Mutating a nanobody against the flagellar export chaperone FliS

The target is the flagellar export chaperone FliS from Carnobacteriaceae.

Target sequence: MGYSSGAKQYKKNQIETASPKQLVILLYEGAIKFIRLGELAVEKKEYDKVNTNLIKAQDIVAELMVSLNHQDGGNAIASELENLYSFILNQLIQANLHKDKEKMSEARGLMTELLEAWTSI

Starting nanobody, numbered sequentially along the chain: DVQLVESGGGLVQAGGSLRLSCAASGFNISYYMTYWGRQAPGKGREWVSGIRGIIGIIYYADSVKGRFTISRDNAKNTLYLQMNNLKPEDTALYYCARRGPGGGGKDYWGQGTQVTVSS

This is the structural model for those sequences.
Amino acid sequence: MGYSSGAKQYKKNQIETASPKQLVILLYEGAIKFIRLGELAVEKKEYDKVNTNLIKAQDIVAELMVSLNHQDGGNAIASELENLYSFILNQLIQANLHKDKEKMSEARGLMTELLEAWTSI
Amino acid sequence: DVQLVESGGGLVQAGGSLRLSCAASGFNISYYMTYWGRQAPGKGREWVSGIRGIIGIIYYADSVKGRFTISRDNAKNTLYLQMNNLKPEDTALYYCARRGPGGGGKDYWGQGTQVTVSS
Repeated sequence: MGYSSGAKQYKKNQIETASPKQLVILLYEGAIKFIRLGELAVEKKEYDKVNTNLIKAQDIVAELMVSLNHQDGGNAIASELENLYSFILNQLIQANLHKDKEKMSEARGLMTELLEAWTSI
Repeated sequence: DVQLVESGGGLVQAGGSLRLSCAASGFNISYYMTYWGRQAPGKGREWVSGIRGIIGIIYYADSVKGRFTISRDNAKNTLYLQMNNLKPEDTALYYCARRGPGGGGKDYWGQGTQVTVSS
């Protein structure tokens, strides 16, 4: 799943012009992709690639959490969503630390469930 | 360990009401889609009603819409099904479940609670 320099620039430009909802979807898709790559890397015992991909996924989840703080506190859904992101972030940290493919799969599944929910509203 | 324990079933006359409870443990009910299903004797499983995780979107099967109400209490980690205007065709083993996350995860099921509606 590598990207050429041109493909990476195209994705960056796409993100910079995307609507707020489209940006969130792209972030979710990115996190899901990196977690799956981490799972595959565990299967191949390529633990440097597990580290690289899981750190990228963690960075995306952290960015999603920061985005909630900028949207205004006090929303009950935002508070619950922050708790879920924190849970997912911790799962990704523990999964990378222990090279635990099952924890990676659960974290990916939670991100996928959220993506499905957002695209259905 | 993920566990789901249903309660509140029983025998009730047509037109009556029951409230089912599903106590969840081993996961946070607010993070996952959870749902009620049922299986009548000699018939296949039927999906009844579900709530998505954080977003909380609620779905009902057409056969129960307007009569059943799904809800949850996140502080108690418990899912509920209020069943009103019960009919003999609602007789079934009712179970709660947690949907396997995203596109291929394993569902977890409770053992179920029997609801019998007499005419």

All the structures and binding outcomes here are computational predictions, and none has been measured.

Against the target, R52I in the nanobody's CDR2 makes for a worse predicted binder. It trades a long, positive side chain for a branched hydrophobic one. Neither version has a reliable pose on FliS, so contacts cannot explain the drop. The starting nanobody stays as the parent, meaning the best design so far, on which the next is built.

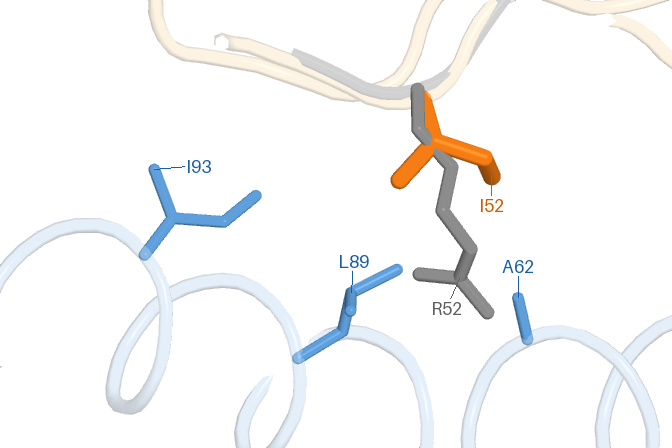
R52I near target Ala62, Leu89 and Ile93, with the parent overlaid on the new pose, the old side chain gray, the new one orange and target residues blue. Throughout, dashed lines are the polar contacts of just the one model drawn; the text follows the consensus of the predictions, so the two can differ.

The prediction is that Y32H in CDR1 and G102Y in CDR3 together weaken binding. One shrinks an aromatic ring, and the other puts a bulky ring where a flexible glycine was. With no dependable pose before or after, I can't assign the loss to either.

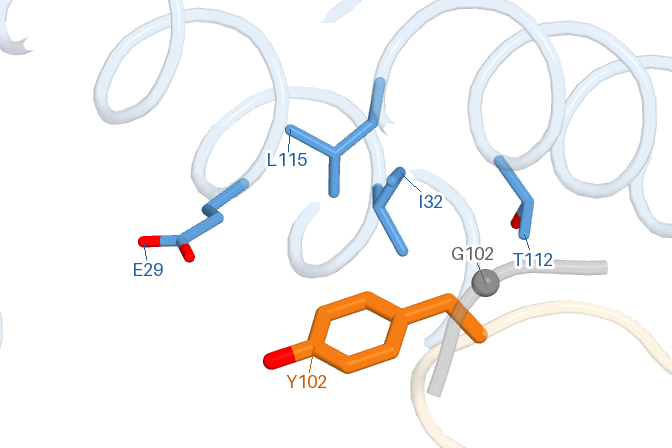
G102Y near target Glu29, Ile32, Thr112 and Leu115, with the parent overlaid on the new pose.

For modelled binding, R52L is harmful. Leucine branches farther from the backbone than isoleucine does, but it likewise removes the charge. The nanobody's placement is still too uncertain to interpret.

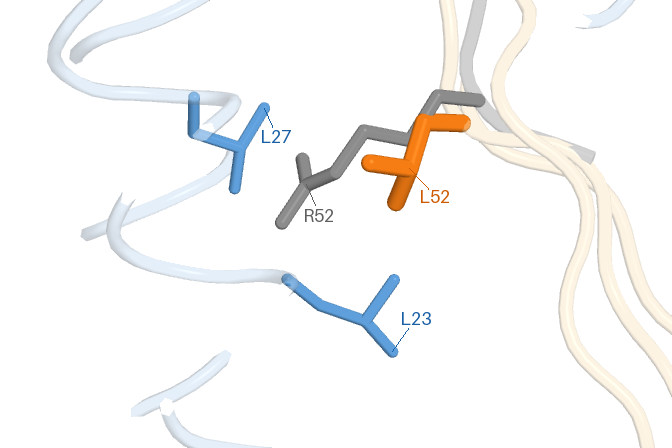
R52L near target Leu23 and Leu27, with the parent overlaid on the new pose.

R52S makes for a worse binder in the calculation, again without a settled pose. Serine is small and polar, so added hydrophobicity is unlikely to be the whole problem at this position.

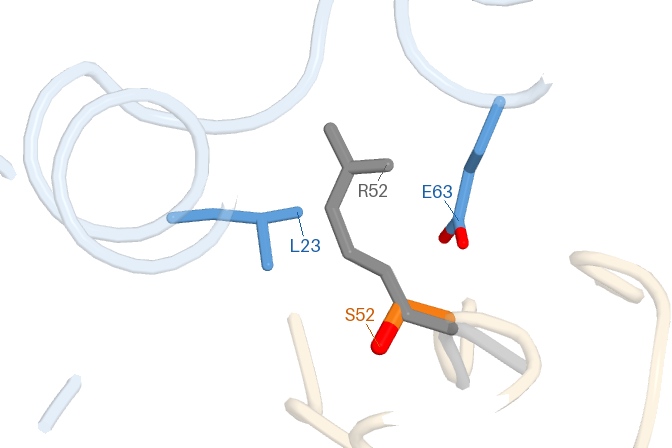
R52S near target Leu23 and Glu63, with the parent overlaid on the new pose.

The expectation is that P101N in CDR3 leaves binding about unchanged. This design does have a readable interface: binder Asn101 hydrogen-bonds to target Ser105, rests against Ser105 and Gly109, and makes a backbone hydrogen bond with Arg108. Those plausible contacts bring no overall gain, so the parent keeps its proline.

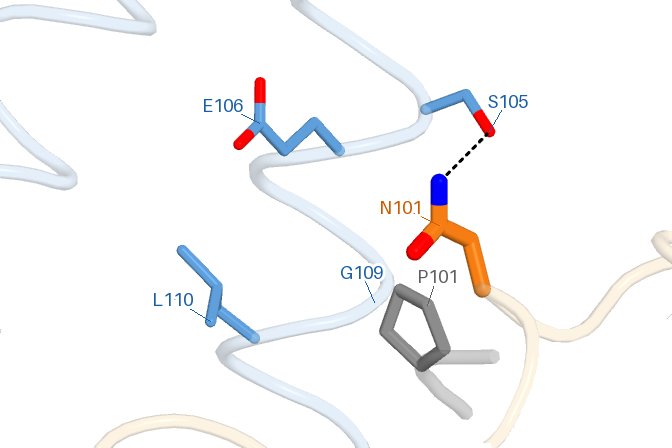
P101N with target Ser105, Glu106, Gly109 and Leu110.

For predicted binding, R52M is detrimental. Methionine keeps much of arginine's length and flexibility, which hints that the charged tip is what matters. No trustworthy pose is available to check that idea.

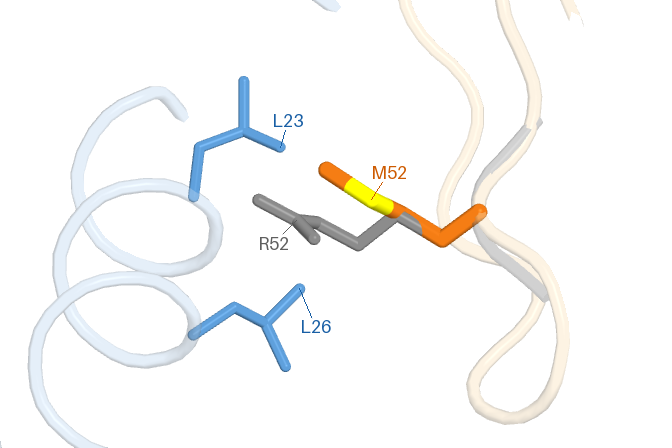
R52M near target Leu23 and Leu26, with the parent overlaid on the new pose.

Against FliS, Y32L gives a poorer computed binder. Leucine is hydrophobic but lacks tyrosine's flat ring and hydroxyl. Either could matter, and since neither design docks convincingly, the cause stays open.

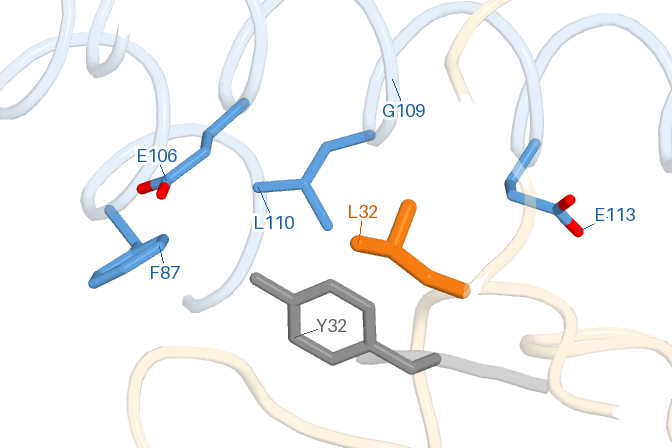
Y32L with target Phe87, Glu106, Leu110 and Glu113.

The prediction is that Y32W with P101I leaves binding roughly where it was. Binder Trp32 lies against target Glu106, Gly109 and Leu110, while binder Ile101 touches target Ser105 and Gly109. A glycine in a helix leaves room for side chains to approach, which may explain why both fit. The mutations could each be neutral or could cancel out, and neither is kept.

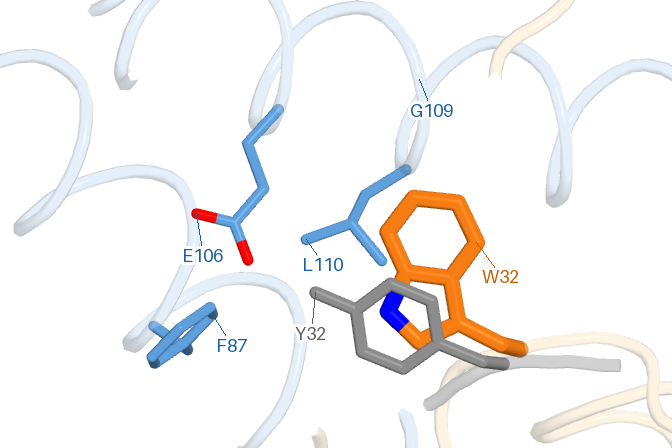
Y32W with target Phe87, Glu106, Gly109 and Leu110.

For modelled binding, G100Y in CDR3 is beneficial. The parent has no side chain here and no well-defined pose. The new Tyr100 hydrogen-bonds to target Glu102 and Ser105 and leans on Glu102 and Glu106. Tyrosine probably suits this polar stretch of helix because its ring can cover the glutamates' carbon stems while its hydroxyl remains available for hydrogen bonding. This design becomes the parent.

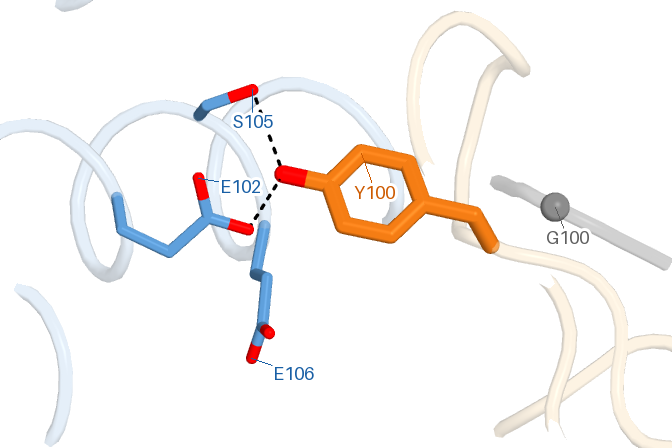
G100Y with target Glu102, Ser105 and Glu106.

I54S in CDR2 makes for a weaker predicted binder. In the parent, Ile54 nestles against target Glu80, Leu81 and Leu84, whereas the serine design has no reliable placement. A small hydroxyl side chain is likely a poor cover for those leucines.

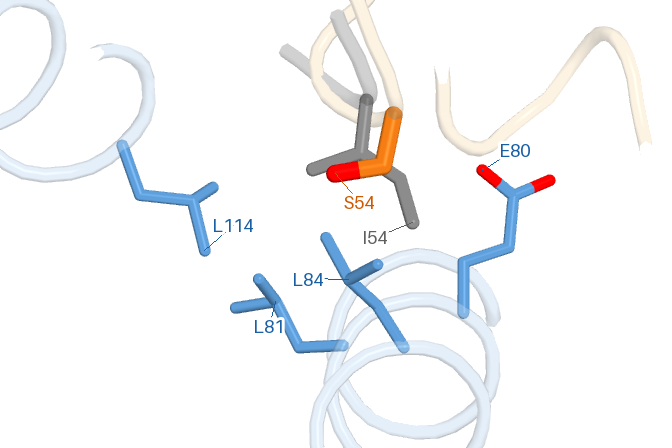
I54S with target Glu80, Leu81, Leu84 and Leu114.

The expectation is that Y32A weakens binding greatly. Binder Tyr32 sits against target Leu110, and cutting it back to a methyl group leaves the whole pose uncertain. Given that leucine also loses here and the tryptophan-containing design holds level, I infer that a large aromatic side chain suits this position.

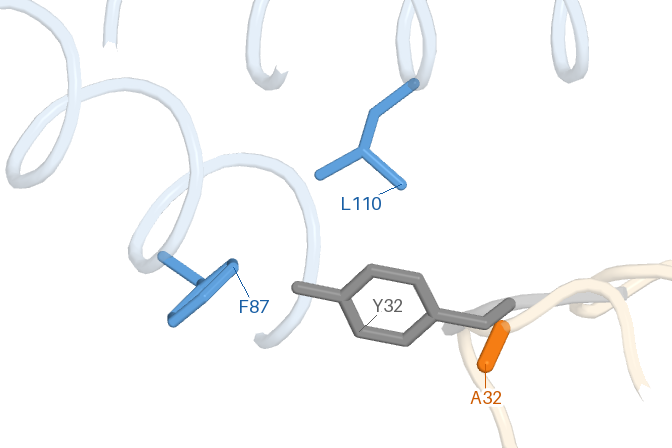
Y32A near target Phe87 and Leu110, with the variant overlaid on the parent's pose.

For computed binding, I54V is helpful. Valine touches the same target residues as isoleucine, namely Glu80, Leu81 and Leu84, and binder Tyr31 picks up a contact with target Asn83. Unlike serine, valine preserves the branched hydrophobic surface, and being one carbon smaller than isoleucine may let the neighboring CDR1 settle closer. The parent now carries G100Y and I54V.

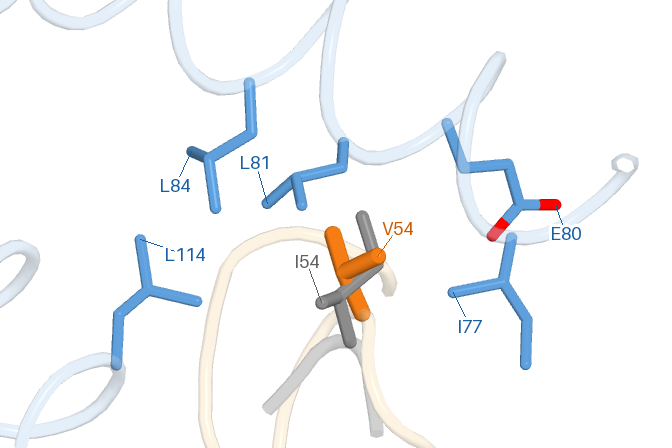
I54V with target Ile77, Glu80, Leu81 and Leu84.

Against the target, Y31F in CDR1 makes for a better predicted binder. Both rings contact target Asn83, Leu84 and Phe87, so the contacts alone don't explain the gain. The only chemical difference is the hydroxyl, which may be costly to pull out of water beside a leucine and a phenylalanine. Y31F is carried forward.

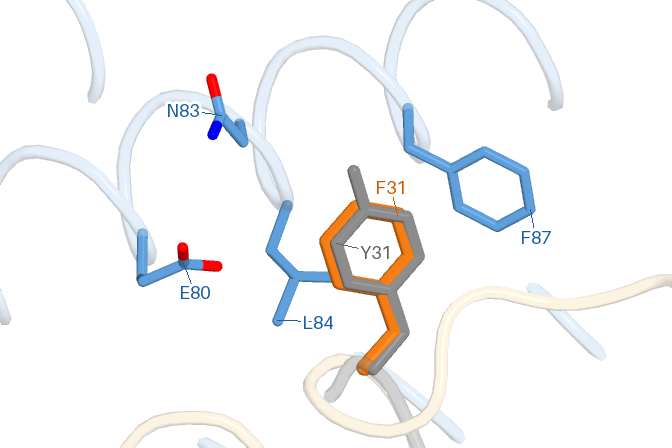
Y31F with target Glu80, Asn83, Leu84 and Phe87.

The prediction is that K106Y in CDR3 weakens binding sharply. Neither the lysine nor the tyrosine makes a lasting contact with FliS, so the interface offers no direct explanation. An effect on loop shape is possible, as is a cost from losing positive charge when the site is acidic.

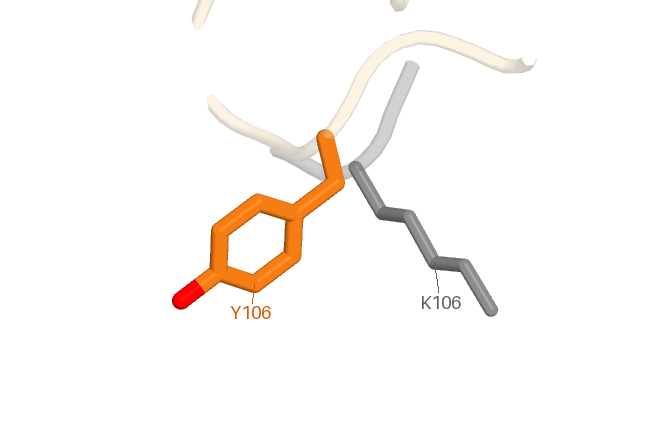
K106Y, with no target residue close enough to be drawn.

For modelled binding, R52N is harmful. This time the parent has a pose to read, in which its Arg52 forms a salt bridge with target Glu116. Asparagine is shorter and neutral, and only grazes target Ala117. A need for positive charge with long reach would account for this loss and would also fit the isoleucine, leucine, serine and methionine results.

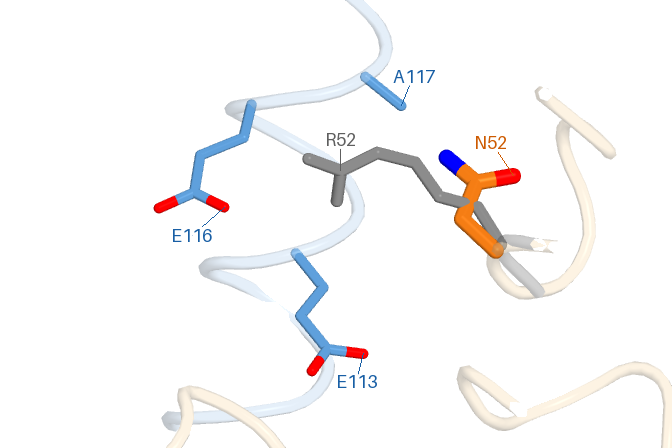
R52N with target Glu113, Glu116 and Ala117.

M33K in CDR1 makes for a much worse computed binder. Locally it looks attractive, since methionine only brushes target Glu113, while lysine lies against it and forms a salt bridge. But binder Arg99 loses its own bridge to that glutamate, binder Arg52 loses its bridge to target Glu116, and binder Ile57 comes off target Ala117. The lysine seems to compete for an acid that already has a partner, disturbing the surrounding network.

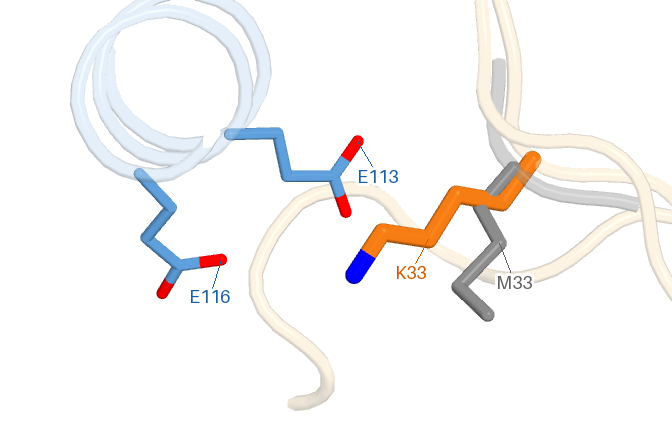
M33K with target Glu113 and Glu116.

The expectation is that N28R in CDR1 and I58T in CDR2 together strengthen binding. Binder Asn28 has no persistent contact, whereas Arg28 reaches target Glu80 for a salt bridge and lies along Asn83. Binder Ser30 also gains packing against target Glu80. Binder position 58 has no stable contact as either isoleucine or threonine. The new charge pair is a plausible contributor, but neither mutation is tested alone, so the gain belongs to the pair. Both go into the parent.

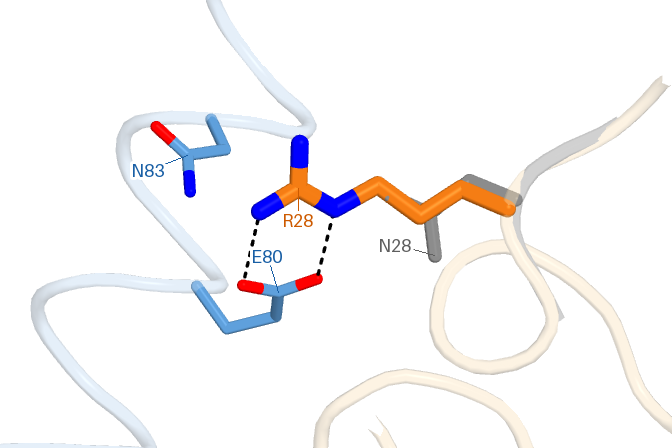
N28R with target Glu80 and Asn83.

For predicted binding, S30H with V54Y is very damaging. In the parent, Ser30 touches and hydrogen-bonds to target Glu80, and Val54 fits among target Ile77, Glu80, Leu81 and Leu84. With both side chains enlarged, the nanobody no longer docks convincingly. Crowding around target Glu80 is a reasonable guess, though either mutation or both could be responsible.

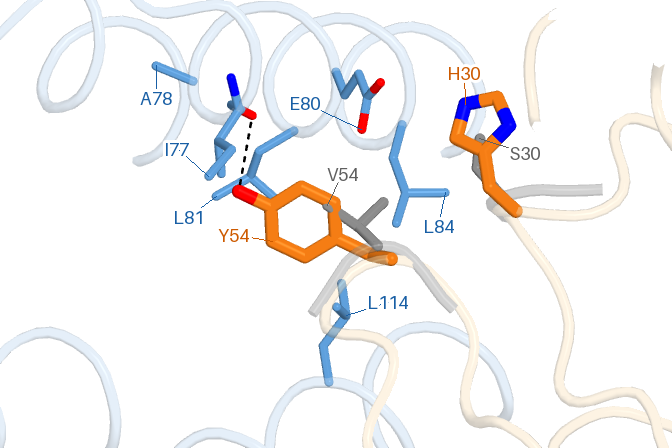
S30H and V54Y with target Ile77, Glu80, Leu81 and Leu84.

Against FliS, P101R makes for a far worse modelled binder. The parent's Pro101 rests on target Gly109 and Leu110. Arginine keeps only the Gly109 contact of that pair and adds salt bridges to target Glu113 and Glu116. Binder Tyr32 also gains a hydrogen bond to target Glu106, and binder Arg52 gains a bridge to target Glu113 and packing against Glu116.

The cost shows up in CDR3. Binder Tyr100 loses its hydrogen bond to target Glu102 and its packing against Glu106, and binder Gly102 loses its backbone hydrogen bond to target Glu113. Asparagine and isoleucine (the latter alongside Y32W) are tolerated here in the starting nanobody, so proline itself may not be essential. More likely, the long charged side chain pulls the loop out of a favorable arrangement. The parent is retained.

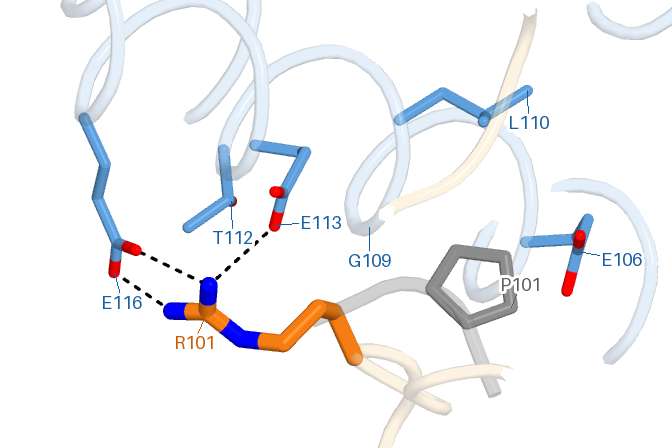
P101R with target Gly109, Leu110, Glu113 and Glu116.

The best design overall carries N28R, Y31F, I54V, I58T and G100Y. It is predicted to bind far better than the starting nanobody, and its interface is modelled with confidence.

Final sequence: DVQLVESGGGLVQAGGSLRLSCAASGFRISFYMTYWGRQAPGKGREWVSGIRGVIGITYYADSVKGRFTISRDNAKNTLYLQMNNLKPEDTALYYCARRYPGGGGKDYWGQGTQVTVSS

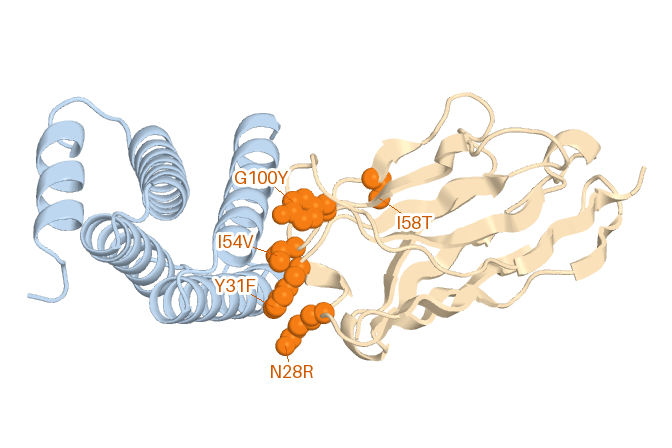
The whole final complex, with FliS pale blue, the nanobody pale orange and the side chains that differ from the start shown as orange spheres.

What the predictions favor on this largely helical face of FliS is hydrophobic cover of the right size, combined with well-placed partners for the glutamates. In CDR1, that means aromatic rings: phenylalanine at binder position 31 against target Asn83, Leu84 and Phe87, and tyrosine at 32 against Leu110. In CDR2, it means a compact hydrophobic residue at 54, where valine does best against target Ile77, Leu81 and Leu84. Binder Ile55 covers target Ala117 and Trp118, and binder Ile57 covers Ala117 and Ile121, though neither position is varied here.

For the polar contacts, the predictions favor binder arginines at 28, 52 and 99, paired with target Glu80, Glu116 and Glu113 respectively, with the firmest evidence at 52. Binder Ser30 supplies a small hydrogen-bonding partner for target Glu80. In CDR3, Tyr100 engages target Glu102, Ser105 and Glu106, while binder Pro101 and Gly102 lie close along the same helix.

The predictions argue against removing the binder's charge at 52, losing the ring at 32, putting serine at 54, enlarging 30 and 54 together, or swapping Lys106 for tyrosine even though it makes no lasting contact. They also argue against adding positive residues at 33 or 101 just because the surface is acidic. In both cases the new charge pairing comes with the loss of existing contacts, and predicted binding falls a long way.